# A nanobody interface on a myxococcal tellurite resistance protein

A proline, set where a loop runs into a short helix, is the landmark of this site on the tellurite resistance protein from Myxococcota. The binder is a 124-residue nanobody that meets the site with all three of its CDR loops. Every structure here is predicted, and every change in binding is a model's assessment of that structure, not a measurement.

Target sequence: MDVLPETVREVRATPVFDEITLPKGLRQSHRTRADTWGRIEVLEGRLRYVILEPEREEHELTPGAPGVITPGAAHEVVPLGPVRFRVVFLRAE

Starting nanobody: EVQLVESGGGLVQPGGSLRLSCAASGRTSDINYMGWYRQAPGKGRELVAGINAEGTYTGYADSVKGRFTISRDNAKNTLYLQMNSLRPEDTAVYYCAFVSATIYGGDYSKKTYWGQGTLVTVSS

Structure prediction before any mutation:
């Protein structure tokens, strides 16, 4: 899993989602824009974070172990039970 | 567009049961979760129960756990709330909601479709 470049800045954050309210775009194969990174911040519980490209990776995200979404990469997020999390979007500027 | 019609409300004695229905019409393929909310006179609207589109996760307000059950019938596009052991404090207008929430290109959007409401009165 890549690290966020030091040159990106937060643009916006989603509301906090849970295992019921999680948007479909995060539960199925999804891509960000080419100029947009994401940080998946878990507040409670556990998420499975799957990076589909260039090679398949699986990560467990927990409080203190955030996920990094690289621009244009296909990815999925799957709850591993009760969870609360949000996504922060970042762009280079 | 999604249109929702609730039914099944009425007057019931404490300890009684009611089953609310929410019939959905229109395009529901983009709905990612549904729920029942209620609003008592002079109060705000509060979440009662929720279920995700796949039906794999449900959640309840603490005040109704063990008494209320949310369910759906995918073939009929209908959401249900089974309400058992009703109490006077459950008196409210009950609303169903279907929610479409999407993330695309780093943009989050949410559209909530509401029914007209159905009144539940619990009184001896």
């Amino acid at each position: 899993m890549d690290v966020l470049p030091e040159t990106v800045r937060e643009v916006r954050a989603t509301p906090v989602f849970d295992e019921i309210t999680l948007p479909k775009g995060l539960r199925q194969s999804h891509r960000t824009r080419a100029d947009t990174w994401g940080r998946i911040e878990v507040l409670e519980g556990r998420l499975r974070y799957v990076i589909l490209e260039p090679e398949r990776e699986e990560h467990e995200l927990t409080p203190g172990a955030p996920g990094v979404i690289t621009p244009g990469a296909a990815h999925e997020v799957v709850p591993l039970g009760p969870v609360r999390f949000r996504v922060v979007f970042l762009r280079a500027e | 567009e999604v249109q929702l019609v609730e039914s099944g409300g009425g007057l019931v004695q404490p300890g009684g049961s009611l089953r609310l229905s929410c019939a959905a019409s229109g395009r529901t393929s983009d709905i990612n979760y549904m729920g029942w909310y209620r609003q008592a006179p002079g109060k705000g609207r509060e979440l009662v129960a929720g279920i995700n589109a796949e039906g794999t996760y449900t959640g309840y307000a603490d005040s109704v756990k063990g008494r209320f059950t949310i369910s759906r019938d995918n073939a009929k596009n209908t959401l249900y709330l089974q309400m058992n052991s009703l109490r006077p404090e459950d008196t409210a207008v009950y609303y169903c909601a279907f929610v479409s929430a999407t993330i695309y290109g780093g943009d989050y959007s949410k559209k909530t479709y509401w029914g007209q409401g159905t009144l539940v009165t619990v009184s001896s």

Residues are numbered sequentially along each chain, not by an antibody scheme. The landmark is the target's Pro23, preceded by the loop residues Glu19 to Leu22 and followed by the helix from Lys24 to Arg27. All substitutions are in the nanobody. Each mutant is built on and compared with the baseline, the best design up to that point.

## The loop, the helix and the neighboring strands

The first mutant changes asparagine 32 to aspartate and tyrosine 33 to methionine, both in CDR1. Asn32 hydrogen-bonds to the backbone of target Thr21 and Leu22 and rests against Lys24, while Tyr33 lies over Ile20 and Thr21. The pair ranks worse. Asp32 shifts to Pro23 and Lys24, bonding to the latter's backbone, and Met33 keeps the tyrosine's partners. Nanobody Gly105 gains a bond to target Arg91, while Tyr57 loses target Gly81. Aspartate cannot donate hydrogen bonds to backbone carbonyls as asparagine can, which may matter, but the two substitutions are not separated.

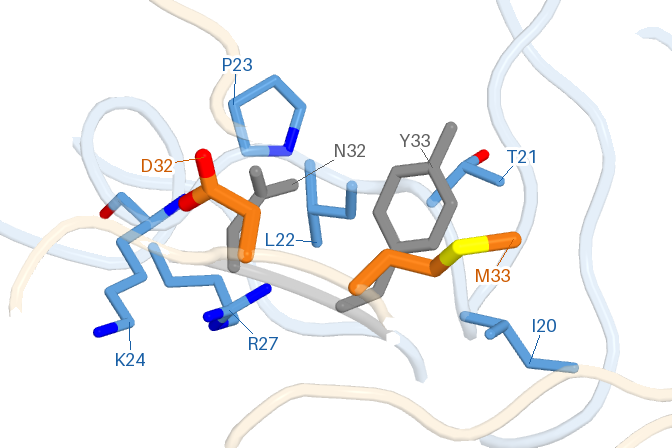
Asparagine 32 to aspartate and tyrosine 33 to methionine beside target Ile20 to Lys24 and Arg27, with old side chains gray, new ones orange and target residues blue. The close-ups each come from a single predicted structure, whose polar contacts are dashed; the text goes by what most predictions agree on, which may be fewer bonds.

In CDR3, glycine 106 to methionine is combined with aspartate 107 to tyrosine. Gly106 only grazes target Arg12, Thr36 and Phe89, and Asp107 forms a salt bridge with Arg12. The calculation favors this mutant, which becomes the baseline. Met106 settles against Val11, Thr36 and Phe89, and Tyr107 lies against Arg12. Nanobody Tyr108 also reaches Pro23, although Asn32 no longer leans on Lys24. Covering nonpolar surface plausibly outweighs the lost salt bridge, though neither substitution can be credited alone.

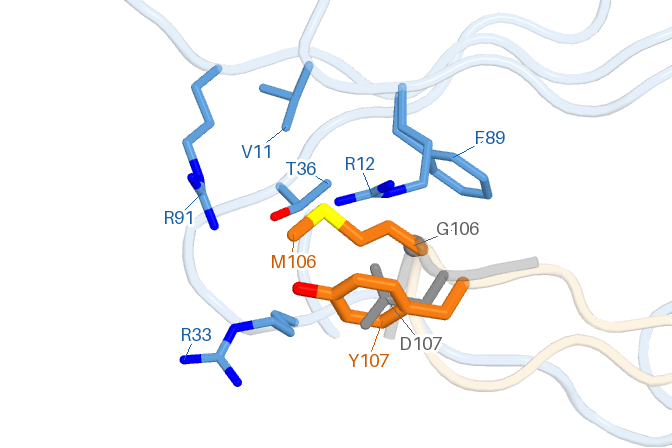
Glycine 106 to methionine and aspartate 107 to tyrosine, with target Val11, Arg12, Arg33, Thr36, Phe89 and Arg91.

Isoleucine 31 to alanine shortens a CDR1 residue whose backbone hydrogen-bonds to target Lys24. The result is a predicted loss. Ala31 makes only marginal contact with Lys24, and the bond is gone. Since that bond does not involve the side chain, isoleucine may act indirectly, by holding CDR1 in shape.

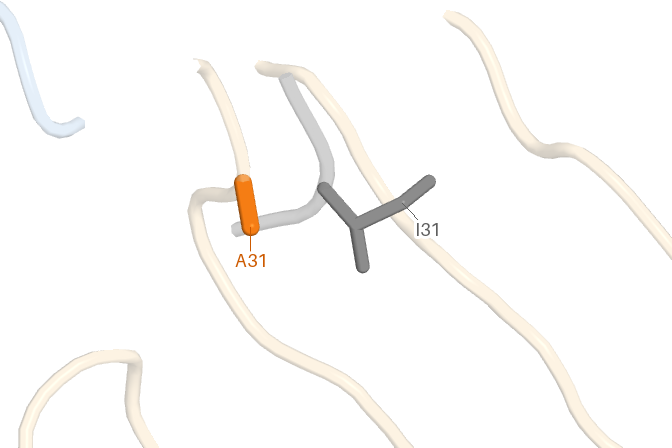
Isoleucine 31 to alanine, with no target residue near enough to be drawn.

## The aromatic contacts and their surroundings

Tyrosine 33 to lysine is paired with tyrosine 108 to phenylalanine. Tyr33 covers target Ile20 and Thr21, and Tyr108 in CDR3 meets Pro15, Phe17 and Pro23. This mutant ranks far lower, and the model cannot place it reliably on the target. Putting a charge against Ile20 is chemically more drastic than removing a hydroxyl, but either substitution could contribute.

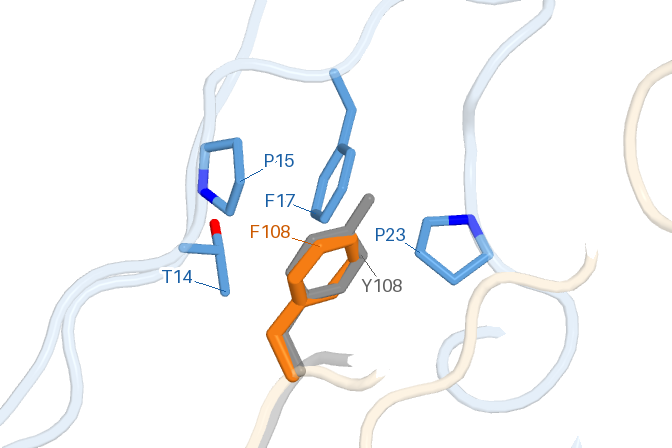
Tyrosine 108 to phenylalanine, with target Thr14, Pro15, Phe17 and Pro23.

Another mutant carries tyrosine 57 to serine and tyrosine 108 to asparagine. Tyr57 in CDR2 spans target Glu19, Pro79 and Gly81, while Tyr108 sits against Pro15, Phe17 and Pro23. The calculation strongly disfavors the combination and finds no dependable binding geometry. Aromatic faces fit well against proline rings, and small polar side chains probably cannot replace that fit.

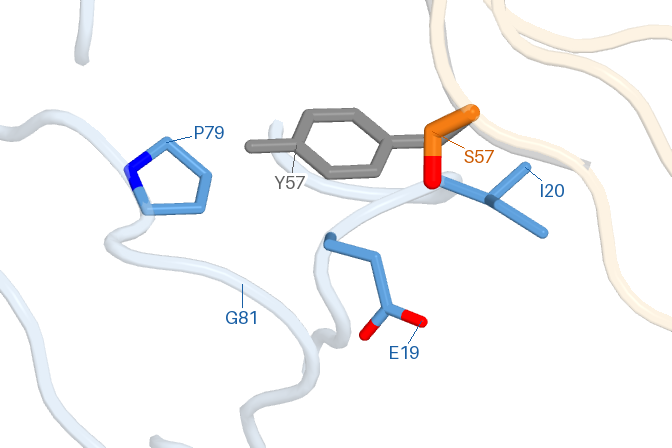
Tyrosine 57 to serine, laid onto the baseline pose, with target Glu19, Ile20, Pro79 and Gly81.

Tyrosine 33 to lysine returns, now with tyrosine 57 to proline. The original rings cover adjacent target patches, Ile20 and Thr21 for Tyr33 and Glu19, Pro79 and Gly81 for Tyr57. By the model, this mutant is much less likely to bind, and its position on the target is uncertain. Both rings leave the same target loop at once, and proline may also distort CDR2.

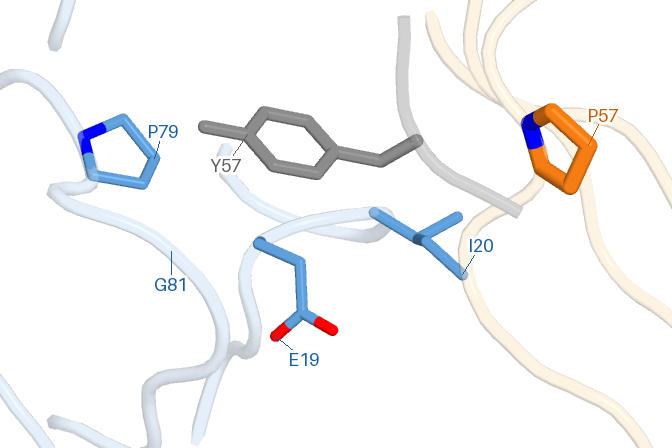
Tyrosine 57 to proline, laid onto the baseline pose, with target Glu19, Ile20, Pro79 and Gly81.

Asparagine 32 to tyrosine comes with glycine 105 to tyrosine. In this baseline, Asn32 touches target Pro23 and bonds to the backbone of Thr21, Leu22 and Lys24, while the backbone of Gly105 in CDR3 bonds to His30. A large predicted loss follows, with no trustworthy complex. Both positions approach the target closely, so either may lack room for a ring.

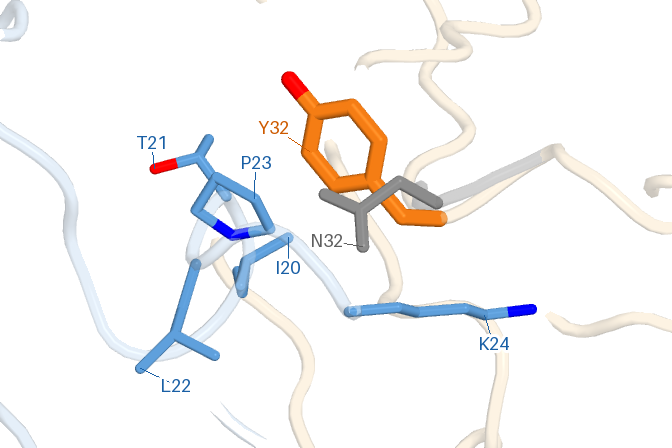
Asparagine 32 to tyrosine, laid onto the baseline pose, with target Ile20 to Lys24.

Tyrosine 33 to serine and glycine 105 to valine alter the ring over target Ile20 and Thr21 and the residue bonded to His30. The mutant ranks far worse, and the model settles on no convincing arrangement. Serine would leave much of Ile20 uncovered, and valine may restrict a backbone shape that glycine permits. Their shares are unknown.

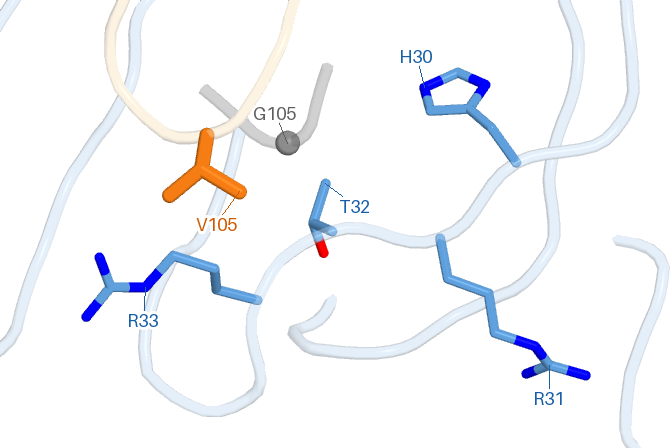
Glycine 105 to valine, with target His30, Arg31, Thr32 and Arg33.

Isoleucine 31 to threonine keeps a branched side chain on the residue whose backbone bonds to target Lys24, but makes it smaller and polar. It is disfavored by the calculation. Thr31 merely brushes Lys24, and its neighbor Asn32 loses the bond to the Leu22 backbone. Together with the alanine result, this suggests that the larger nonpolar side chain helps position CDR1.

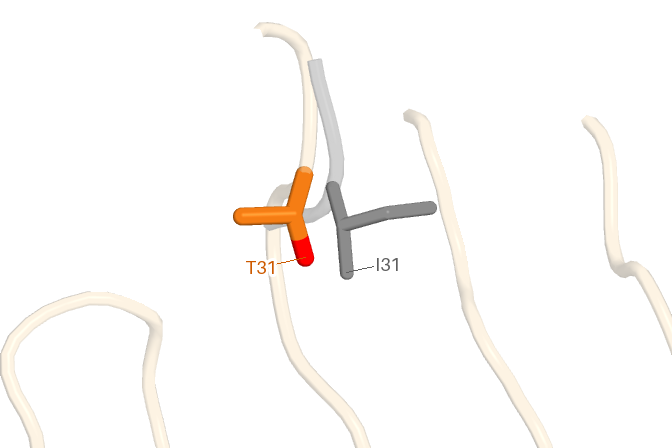
Isoleucine 31 to threonine, with no target residue within drawing range.

Tyrosine 33 to tryptophan is joined by asparagine 52 to lysine in CDR2. Both original residues touch target Ile20, and Tyr33 also touches Thr21. The pair ranks much lower and yields no reliable docked structure. A larger ring and a long, charged side chain may crowd the space around Ile20, so this does not show whether tryptophan alone would fit.

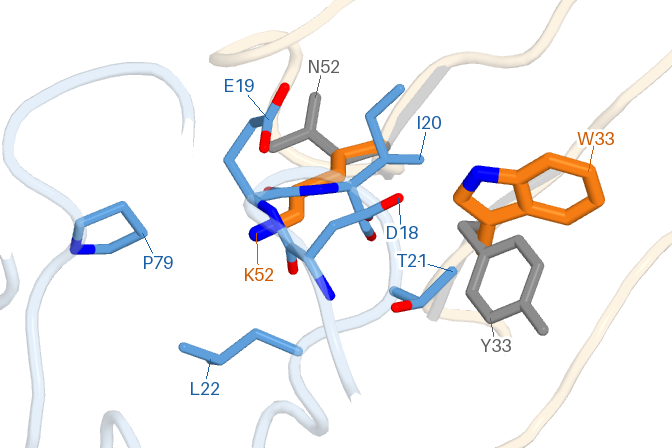
Tyrosine 33 to tryptophan and asparagine 52 to lysine, laid onto the baseline pose, with target Asp18 to Leu22 and Pro79.

## Around Pro23

Alanine 101 to valine and tyrosine 104 to glutamate change two peripheral CDR3 residues. Ala101 skims target Pro23 and Lys24, and Tyr104 skims His30. The model predicts a loss. Val101 now rests on Pro23, but nanobody Tyr108 loses that proline, and Glu104 finds no lasting partner. Valine may simply take over an existing contact, and the loss of the ring at 104 could also count.

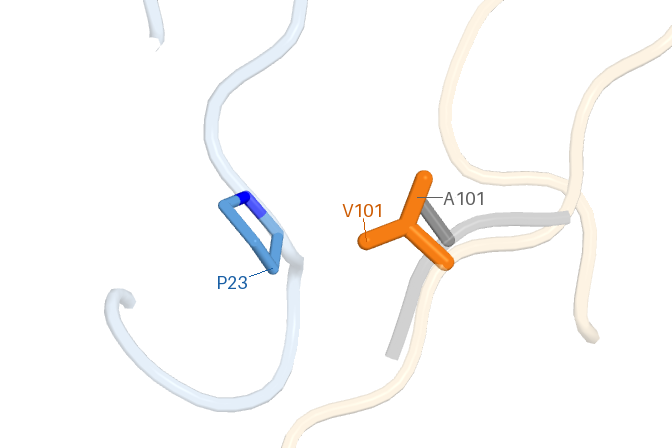
Alanine 101 to valine, with target Pro23.

Asparagine 32 to histidine, on its own, replaces the amide that lies by target Pro23 and bonds to the backbone of Thr21, Leu22 and Lys24. The mutant is far less likely to bind, by the model, and its placement is unresolved. Histidine can also form hydrogen bonds, so its larger, rigid shape is the likelier problem.

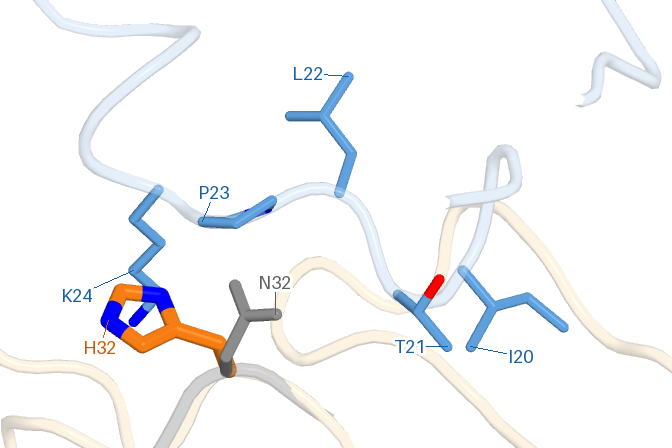
Asparagine 32 to histidine, laid onto the baseline pose, with target Ile20 to Lys24.

Tyrosine 33 to leucine accompanies threonine 102 to phenylalanine. Tyr33 lies over target Ile20 and Thr21, while Thr102 in CDR3 hardly reaches Pro23. The calculation disfavors the pair by a wide margin. Leu33 keeps both partners, Phe102 remains marginal, and nanobody Asn32 regains its contact with the Lys24 side chain. These contacts do not explain the drop.

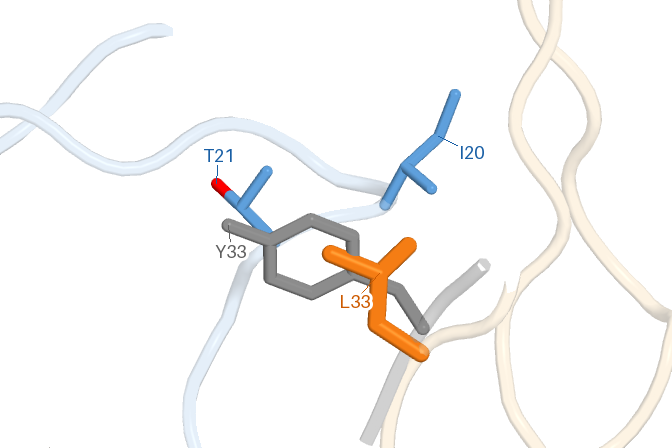
Tyrosine 33 to leucine, with target Ile20 and Thr21.

Isoleucine 103 to leucine moves a branch point in a CDR3 side chain that, in this baseline, touches target Gly25, Leu26 and Phe89. The mutant ranks higher and becomes the baseline. Leu103 keeps Leu26 and Phe89, leaves Gly25, and reaches Thr14, Pro23 and His30. Elsewhere, Asn32 leans on target Lys24 and Met106 on Arg12. The two side chains are equal in size and similarly nonpolar, so the predicted gain probably comes from a better match of shape.

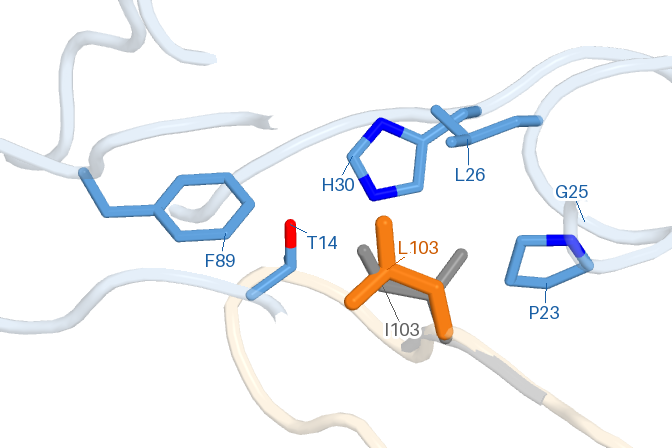
Isoleucine 103 to leucine, with target Thr14, Pro23, Gly25, Leu26, His30 and Phe89.

## The rim and the nonpolar hollow

Asparagine 32 to tryptophan enlarges a residue that now bonds to the target's Leu22 backbone and touches Lys24. It ranks far worse. Trp32 keeps the bond and spreads over Leu22, Pro23, Lys24 and Arg27, while Met106 adds Thr36 and Arg91. However, nanobody Ser29 loses its backbone bond to Lys24, and Tyr57 loses Gly81. As with histidine, a ring seems to suit this position poorly, here perhaps by displacing other parts of the binder.

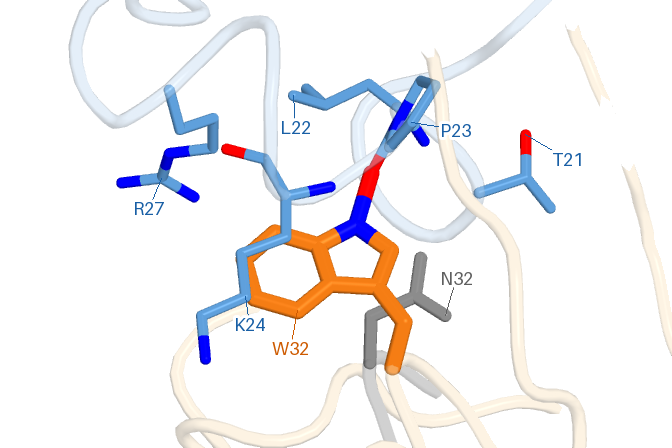
Asparagine 32 to tryptophan, with target Thr21 to Lys24 and Arg27.

Tyrosine 107 to arginine replaces the ring lying against target Arg12. The outcome is a predicted loss. Arg107 holds no consistent contact with the target. A tyrosine ring can lie favorably along an arginine, whereas a second positive charge is probably repelled.

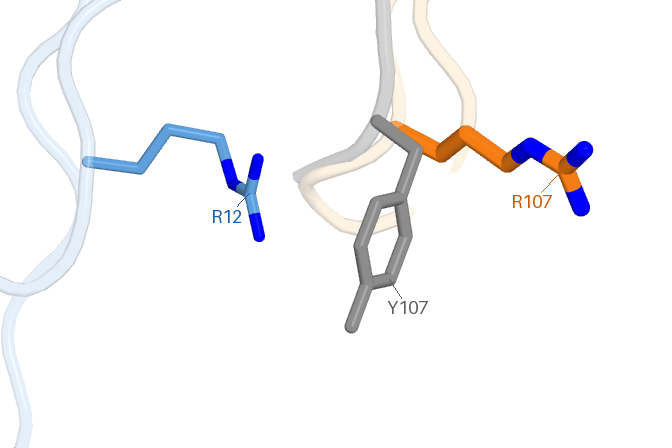
Tyrosine 107 to arginine, with target Arg12.

Tyrosine 33 to threonine, made alone, shrinks the side chain covering target Ile20 and Thr21. This mutant ranks lower. Thr33 bonds to the Ile20 backbone and Asn32 to the Thr21 backbone, but the ring's packing is gone and Leu103 loses Pro23. The added hydrogen bonds apparently do not repay the lost nonpolar contact.

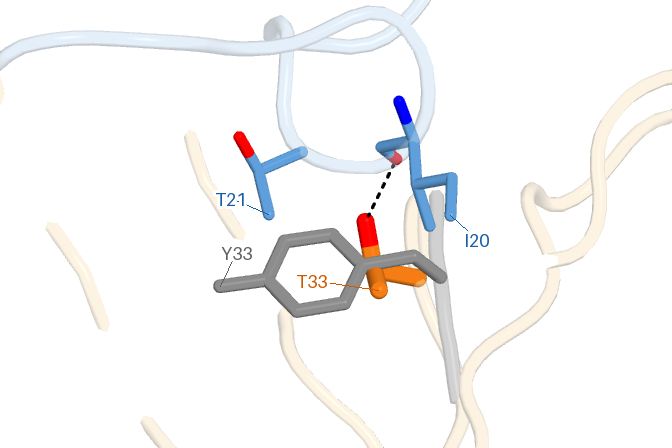
Tyrosine 33 to threonine, with target Ile20 and Thr21.

Leucine 103 to phenylalanine is combined with tyrosine 108 to phenylalanine. Leu103 sits among target Thr14, Pro23, Leu26, His30 and Phe89, and Tyr108 meets Pro15, Phe17 and Pro23. The predicted loss is large. Phe103 trades His30 for Phe17, and Phe108 keeps the tyrosine's partners. Asn32 gains Pro23 and bonds to the Thr21 and Lys24 backbone, but Gly105 loses its bond to His30 and Met106 loses Arg12. The ring at 103 may push CDR3 out of place, although the missing hydroxyl at 108 cannot be excluded.

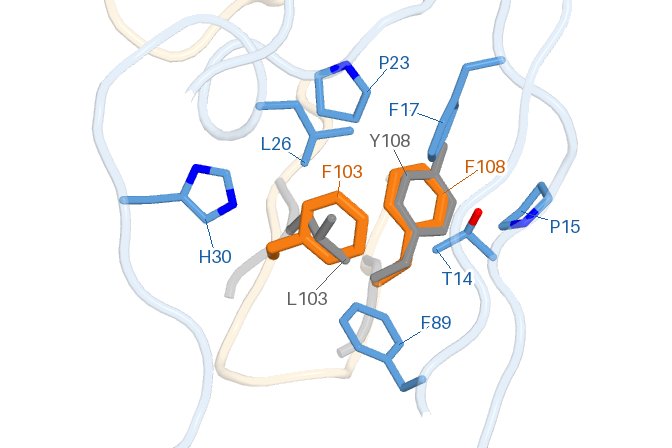
Leucine 103 to phenylalanine and tyrosine 108 to phenylalanine, with target Thr14, Pro15, Phe17, Pro23, Leu26, His30 and Phe89.

## The whole interface

The best design carries isoleucine 103 to leucine, glycine 106 to methionine and aspartate 107 to tyrosine, all in CDR3. It ranks far better than the starting nanobody, and its interface is predicted with confidence.

Final nanobody: EVQLVESGGGLVQPGGSLRLSCAASGRTSDINYMGWYRQAPGKGRELVAGINAEGTYTGYADSVKGRFTISRDNAKNTLYLQMNSLRPEDTAVYYCAFVSATLYGMYYSKKTYWGQGTLVTVSS

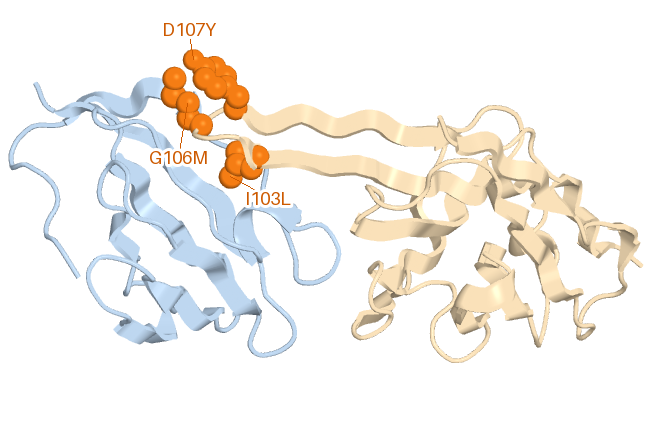
The final complex, with the target pale blue, the nanobody pale orange and the side chains that differ from the start as orange spheres.

The predictions favor a CDR3 that covers the target's nonpolar surface with well-fitted side chains. Leucine is preferred to isoleucine at 103, in the hollow lined by Pro23, Leu26 and Phe89. Met106 reaches Val11 and Phe89, and Tyr107 lies against Arg12, where a positive charge is best avoided. Tyr108 against Pro15, Phe17 and Pro23, and Gly105 bonded to His30, appear worth keeping, though neither is varied alone.

Along the target's loop and helix, the predictions favor the original residues: a compact amide at 32 for the Leu22 backbone, tyrosine at 33 over Ile20 and Thr21, and isoleucine at 31, probably as support for CDR1. Tyr57 against Pro79 and Asn52 against Ile20 are changed only in pairs, so their case is less certain. Ser29 bonded to Lys24 and the salt bridge from Glu54 to Arg27 persist but are untested. The model argues against rings at 32, smaller side chains at 31, and trading the ring at 33 for a small polar group, even when a substitution adds contacts of its own.